Side-chain chemistry in a minibinder for RNA polymerase subunit sigma-24

A surface that mixes oily and charged side chains poses a double problem: a binder must cover the hydrocarbon while leaving each nearby charge with water or a partner. This largely helical site on the bacterial RNA polymerase subunit sigma-24 is such a surface, and the binder set against it was an 84-residue helical miniprotein. All structures and binding changes described here were computed from predicted interfaces, and none was measured.

Target sequence: MDEEINKGDDLRPEHRLNPADANLGELTDEELMLRVQEGSNQAFDILVGRYKGKLYTYIYRLLGNEDDAEEFAQEAFVKAYIHADKYRTVAKFSTWLYTIATNLVRNKVRNVKRRPRMLSTWSDFRSEDEGKWMEIRDDSKRPDDYTERRKLQQLIQEAVEKIPEKYRAAFVLREIDGMSYDEISAVTGLKLGTVRSRINRARSHFKRLIAPVLSADYNFKESK

Starting binder: MDLEEVLIDLRLLFTRYNVSKGFIDVYVAQGGVDDDSIILSFFGPDATLEDAKEFKKSLKEIFKKHGVDDEEAKEVLKRLKEII

In the starting model, the binder's first helix laid Ile8, Arg11, Leu12 and Thr15 against a hydrophobic patch that included target Leu152, Ile156, Phe171, Phe206 and Ile210. Binder Glu5 formed salt bridges with target Arg203 and Lys207. Each variant made substitutions in the binder and was compared with the running best, initially this design.

The first variant was p.Asp9Tyr/p.Thr15Leu/p.Glu72Tyr. In helix 1, Asp9 had formed a salt bridge with target Arg203, while Thr15 had rested on target Ile156 and hydrogen-bonded through its backbone to target Gln153. Glu72, in helix 5, had no steady partner on the target. The variant ranked far worse and could not be placed confidently. Losing the salt bridge may have mattered, but its effect was not isolated.

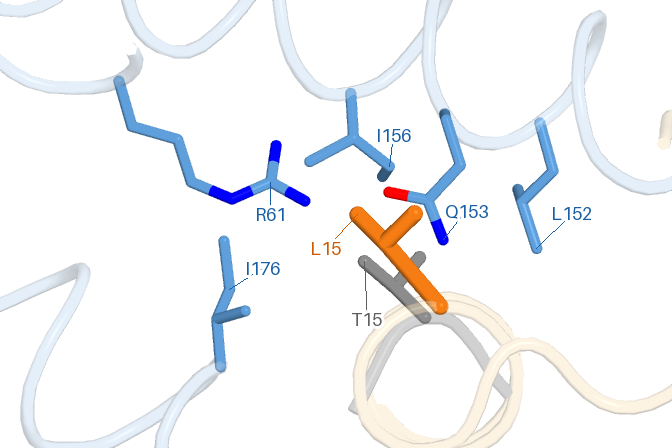
Binder p.Thr15Leu, overlaid on the earlier pose, with the old side chain gray, the new one orange, and target residues including Gln153, Ile156 and Ile176 blue. Here and below, any dashes link polar atoms that lie close in one sampled model; some don't hold up in repeat predictions, and the text doesn't count them.

In p.Asp9Leu/p.Arg79Gly/p.Glu82Leu, the same aspartate changed along with two helix 5 residues: Arg79, which had grazed target Tyr218, and Glu82, which had no consistent target contact. The predicted effect was strongly negative, and no reliable pose emerged. Both Asp9 replacements removed an acid facing target Arg203, though here glycine might also have loosened helix 5.

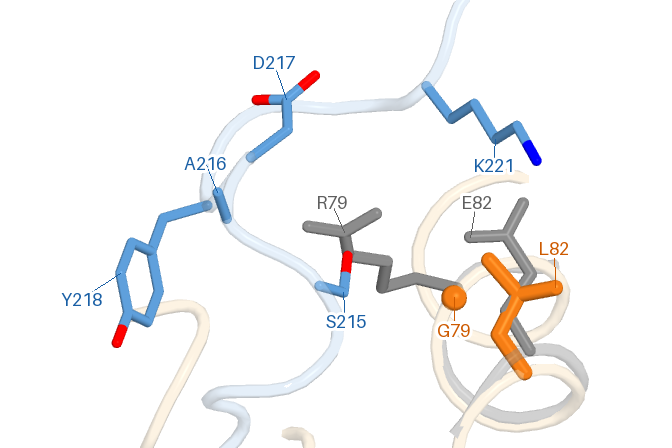
Binder p.Arg79Gly/p.Glu82Leu, overlaid on the earlier pose, near target Asp217, Tyr218 and Lys221.

The single substitution p.Leu3Glu altered a helix 1 leucine that had brushed target Tyr218. It was predicted to bind far worse, with an uncertain placement. So faint a contact hardly explained a loss of that size.

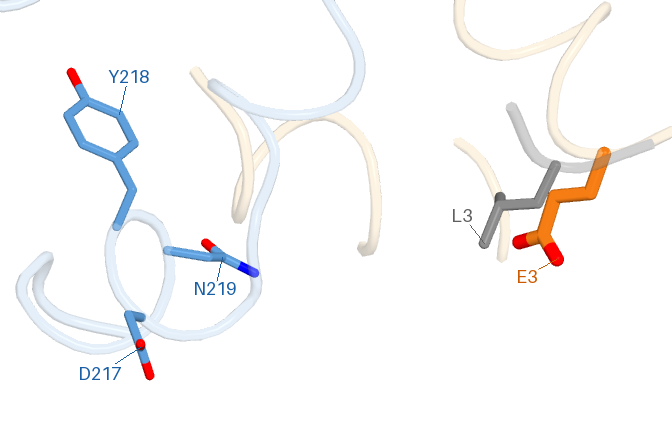
Binder p.Leu3Glu beside target Asp217, Tyr218 and Asn219.

Next, p.Asp34Glu lengthened a loop acid that had made no lasting contact with the target. This ranked far worse, and the model found no convincing pose. The charge was unchanged, and the contacts offered no explanation.

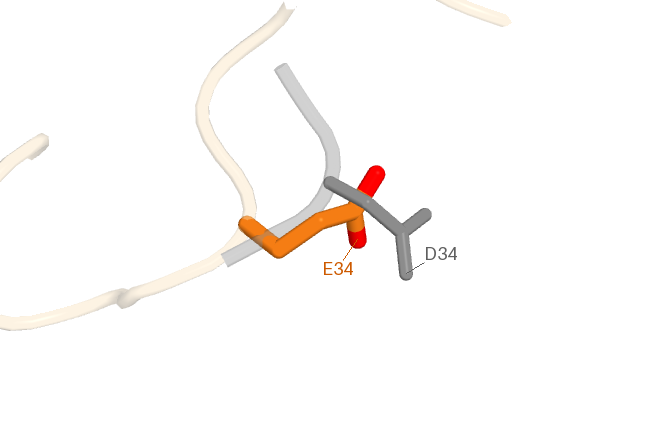
Binder p.Asp34Glu, with no target residue close enough to draw.

The variant p.Glu4Asp/p.Leu12Phe/p.Ala47Arg changed two helix 1 residues and a loop alanine outside the interface. Glu4 had lightly touched target Lys207 and Ala211, and Leu12 had nestled against target Phe171, Glu175 and Phe206. The combination was predicted to be very harmful, leaving no dependable pose. A rigid ring may have crowded the space that leucine filled, although the other substitutions could have contributed.

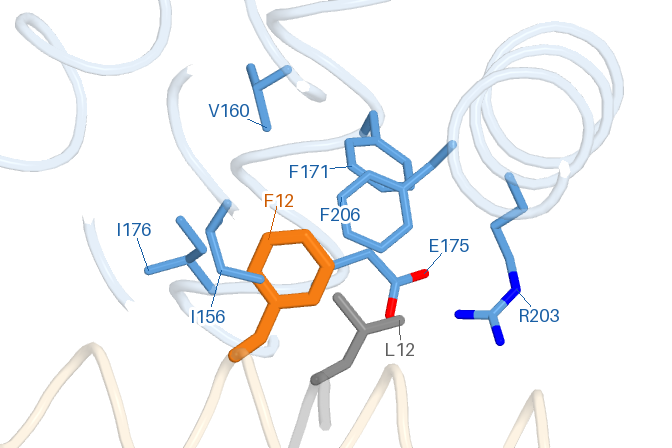
Binder p.Leu12Phe among target residues including Phe171, Glu175 and Phe206.

With p.Glu72Ile, a helix 5 glutamate lacking steady target contacts became hydrophobic. Predicted binding was much poorer, and the pose was unresolved. The contacts did not account for this, though exposing a branched, oily side chain might have disfavored the binder's own fold.

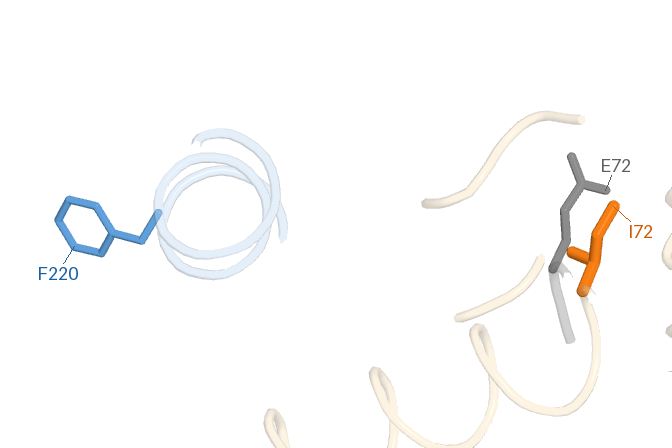
Binder p.Glu72Ile with target Phe220.

The substitutions p.Glu4Arg/p.Lys21Glu/p.Asp46Leu reversed two charges and removed another. Glu4 had skimmed target Lys207 and Ala211, Lys21 in helix 2 had lain against target Glu148, and loop residue Asp46 had no regular target partner. The result was a far poorer predicted binder with no trustworthy placement. Repulsion was a plausible cause, since each reversal would put like charges near each other.

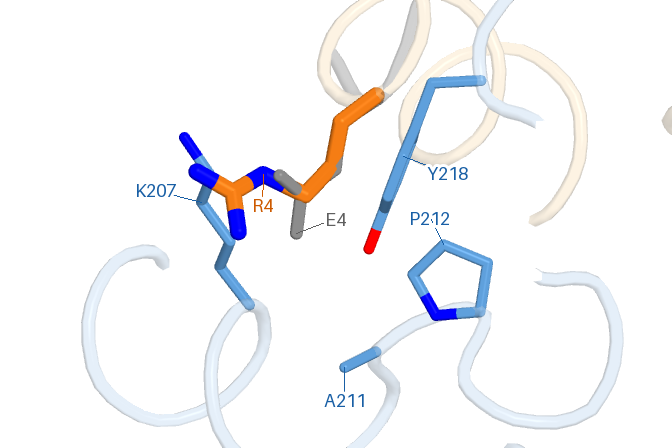
Binder p.Glu4Arg, overlaid on the earlier pose, near target Lys207, Ala211, Pro212 and Tyr218.

Then came p.Met1Leu/p.Gly22Asp/p.Pro45Glu. The terminal Met1 had leaned on target Phe220, Gly22 in helix 2 had no stable target contact, and loop residue Pro45 had just reached target Asp139. The variant ranked worse. Without a confident pose, the loss could not be assigned to any one change, and the starting design remained the running best.

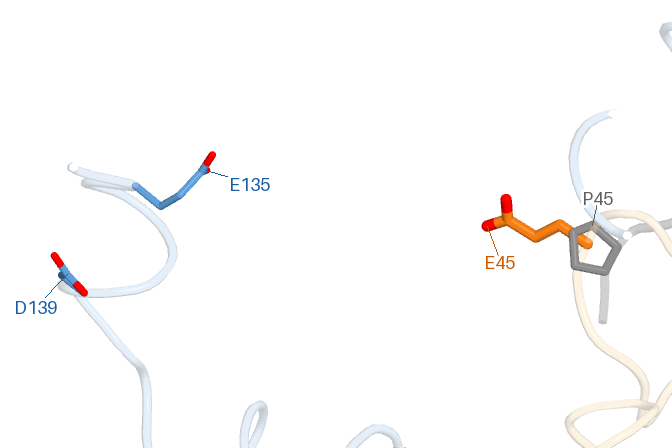
Binder p.Pro45Glu near target Glu135 and Asp139.

In p.Phe43Leu, the residue replaced was a loop phenylalanine whose backbone had hydrogen-bonded to target Arg149. This was predicted to be helpful, and the variant became the running best. Leu43 kept the bond, which needs no aromatic ring. Elsewhere, binder Lys65 no longer sat close to the like charge of target Arg203, but binder Asp9 approached target Glu175 and binder Arg16 lost contact with target Gly178. A smaller side chain may have let the binder settle more comfortably, though these mixed changes gave no clear cause.

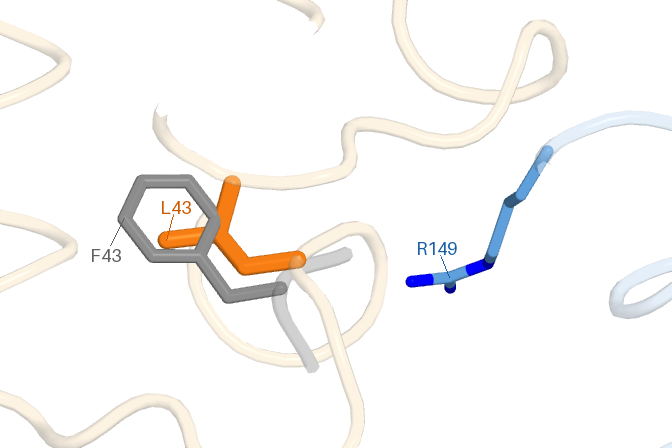
Binder p.Phe43Leu beside target Arg149.

With Leu43 carried forward, the next variant was p.Leu12Met/p.Pro45Ala/p.Ile83Val. Leu12 had fitted among target Phe171, Glu175, Ile176 and Phe206, Pro45 had grazed target Asp139 and Arg149, and Ile83 in helix 5 had rested on target Leu214. The predicted effect was large and negative, and the binder could not be positioned reliably. Flexible methionine and shorter valine may each have weakened hydrophobic packing. Together with the earlier phenylalanine variant, this suggested, without proving, that position 12 suited leucine's particular shape.

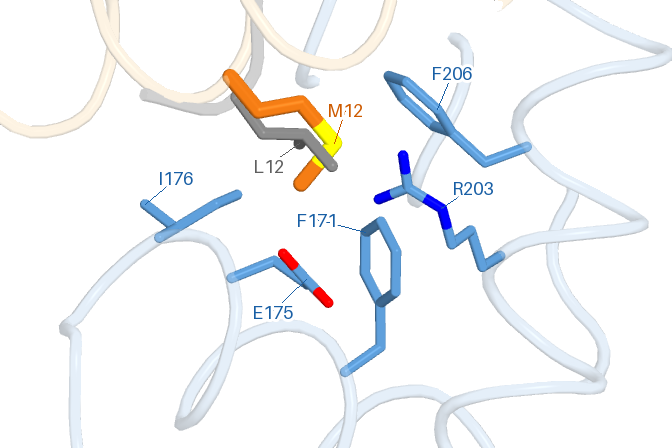
Binder p.Leu12Met among target Phe171, Glu175, Ile176, Arg203 and Phe206.

The variant p.Arg11Leu/p.Ser41Lys/p.Glu54Lys spanned three helices. Arg11 in helix 1 had lain across target Leu152 and Ile210, Ser41 in helix 3 had brushed target Arg142, and Glu54 in helix 4 had no steady target contact. It ranked far better and became the running best, with all three substitutions carried forward. Leu11 made light contacts with target Leu152, Leu155, Ile156, Ile210 and Leu214, while Lys41 only grazed target Lys141 and Lys54 found no partner. Binder Asp9 was no longer close to target Glu175, although packing was lost between binder Leu3 and target Tyr218, and between binder Leu12 and target Ile176. Leucine probably spared the cost of holding a charge against an oily patch, but no variant tested it alone.

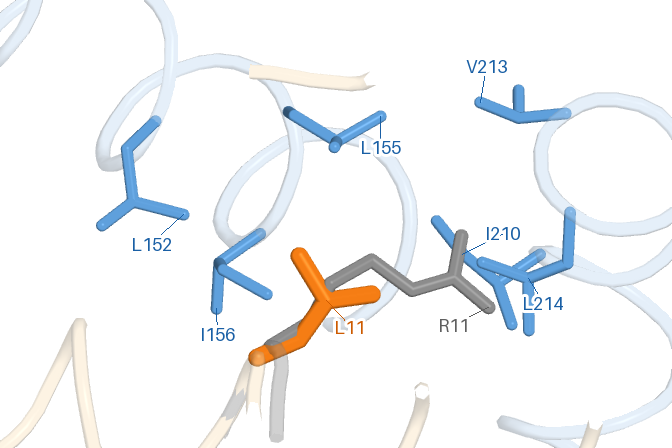
Binder p.Arg11Leu facing target Leu152, Leu155, Ile156, Ile210, Val213 and Leu214.

On that background, p.Val19Ala/p.Ala29Ser/p.Val76Thr trimmed a loop valine that had lightly touched target Arg149 and Leu152. Ala29 in helix 2 and Val76 in helix 5 had no persistent target contacts. This variant was predicted to bind far worse. The pose shifted, leaving Ala19 just touching target Arg61 and the other two new residues still unengaged. Binder Leu11 gained packing on target Ile156, but binder Asn18 lost its backbone hydrogen bond and packing with target Arg149, and binder Lys21 left target Glu148. Valine may have braced the loop, though the two polar substitutions could also have disturbed the fold.

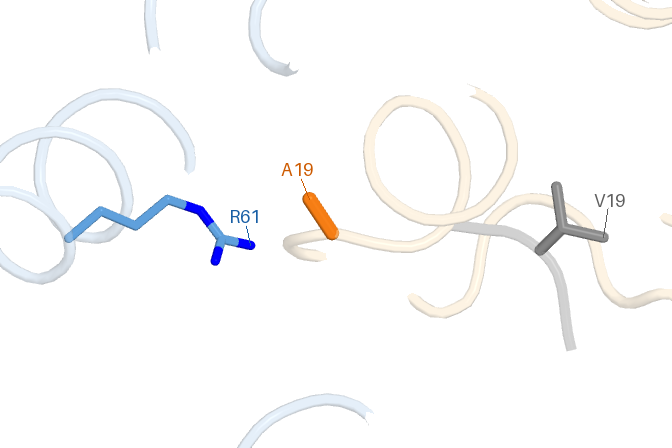
Binder p.Val19Ala near target Arg61, with the old binder overlaid on the new pose.

The same valine, at the edge of target Arg149 and Leu152, was enlarged in p.Val19Trp. The predicted effect was negative. Trp19 made no steady target contact, even though binder Leu11 sat more firmly against target Leu152, Ile156 and Ile210. Since both smaller and larger replacements appeared in poorer variants, this loop may have favored a side chain of about valine's size.

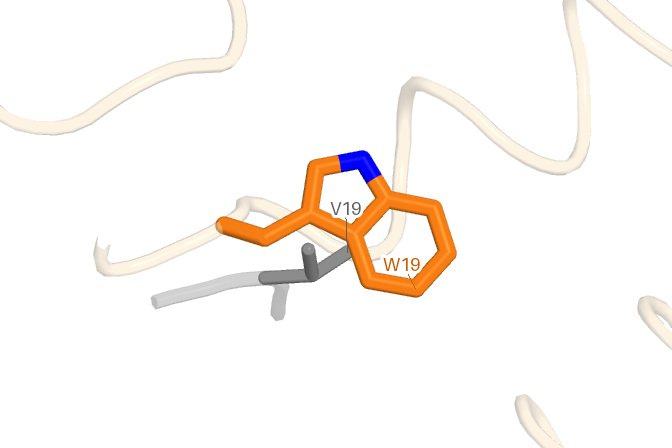
Binder p.Val19Trp, with no target residue near enough to be shown.

In p.Pro45Asp, an acid replaced a loop proline that by now had no consistent target contact. It was predicted to be harmless, ranking about the same, and was not carried forward. Asp45 hydrogen-bonded to and packed against target Tyr146. Binder Glu4 also gained a hydrogen bond to target Ser215, and binder Leu11 packed against target Leu152 and Leu155. Exposed hydrogen bonds largely replace bonds to water, which may explain the lack of benefit.

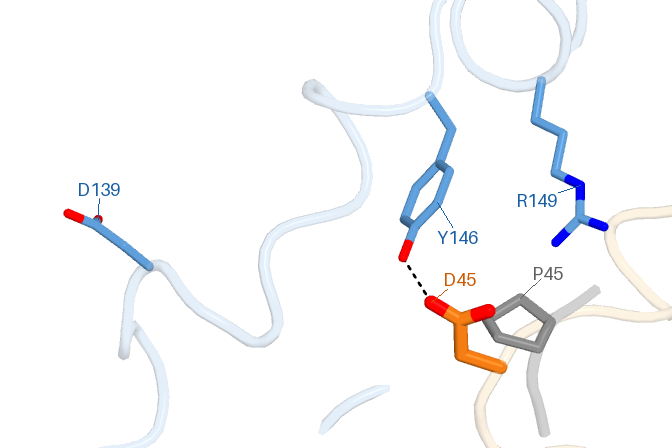
Binder p.Pro45Asp with target Asp139, Tyr146 and Arg149.

The substitution p.Glu82Asp shortened a helix 5 acid that had faintly touched target Asp217. Predicted binding was essentially unchanged, and the running best stood. Asp82 had no lasting target contact, while binder Leu11 settled against target Leu152, Leu155 and Ile156. The glancing contact between two acids had probably contributed little.

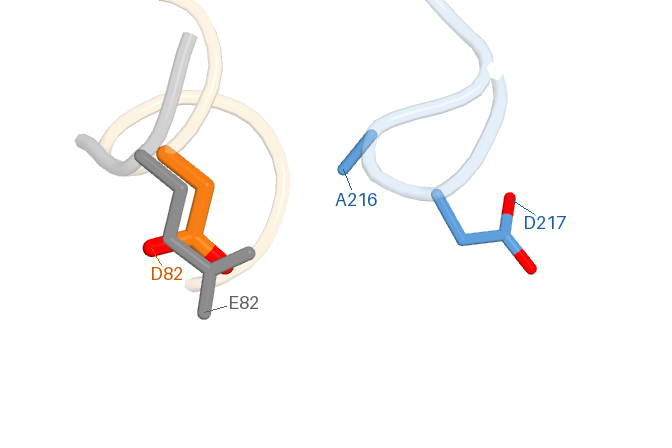
Binder p.Glu82Asp near target Ala216 and Asp217.

With p.Lys41Arg, one basic residue replaced another in helix 3, where lysine had grazed target Lys141. The variant ranked about level with the running best and was not kept. Arg41 brushed target Arg149 instead, and binder Leu11 again packed against target Leu152, Leu155 and Ile156. Trading one marginal contact with a positive residue for another apparently mattered little.

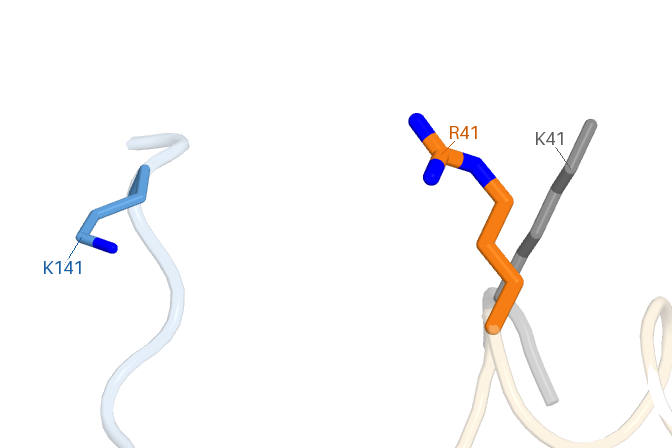
Binder p.Lys41Arg beside target Lys141.

The overall best design therefore carried p.Arg11Leu/p.Ser41Lys/p.Phe43Leu/p.Glu54Lys. It was predicted to bind far better than the start, with a confidently modelled interface.

Final binder: MDLEEVLIDLLLLFTRYNVSKGFIDVYVAQGGVDDDSIILKFLGPDATLEDAKKFKKSLKEIFKKHGVDDEEAKEVLKRLKEII

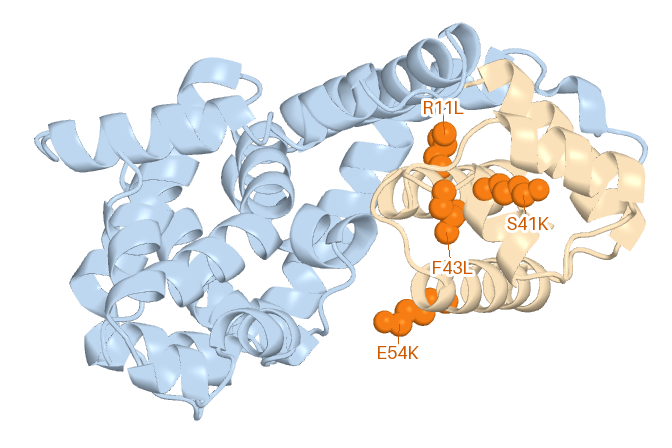
The whole final complex, with the target pale blue, the binder pale orange, and side chains that differ from the start as orange spheres.

Against this target, the predictions favored a first helix with aliphatic side chains at binder positions 7, 8, 11 and 12, covering the patch around target Leu152, Phe171, Phe206, Ile210 and Leu214. Binder Thr15, Ile83 and Ile84 extended that cover. At its border, the favored design kept acids at positions 5 and 9 for target Arg203 and Lys207, and arginines at 16 and 79 that hydrogen-bonded to the target backbone. Binder Asn18, Lys21 and Leu43 held target Glu148 and Arg149 through backbone hydrogen bonds, with leucine preferred to phenylalanine at 43. Many of these roles were read from the model and never tested singly.

The predictions tolerated conservative changes at binder positions 41 and 82, and aspartate at 45. They disfavored tryptophan at 19, glutamate at 3 or 34, and isoleucine at 72, so having few contacts did not make a position safe to change. More tentatively, because the substitutions came in groups, they argued against a charge at 11, removing the acid at 9, reshaping Leu12, shrinking Val19, or reversing the charges at 4 and 21.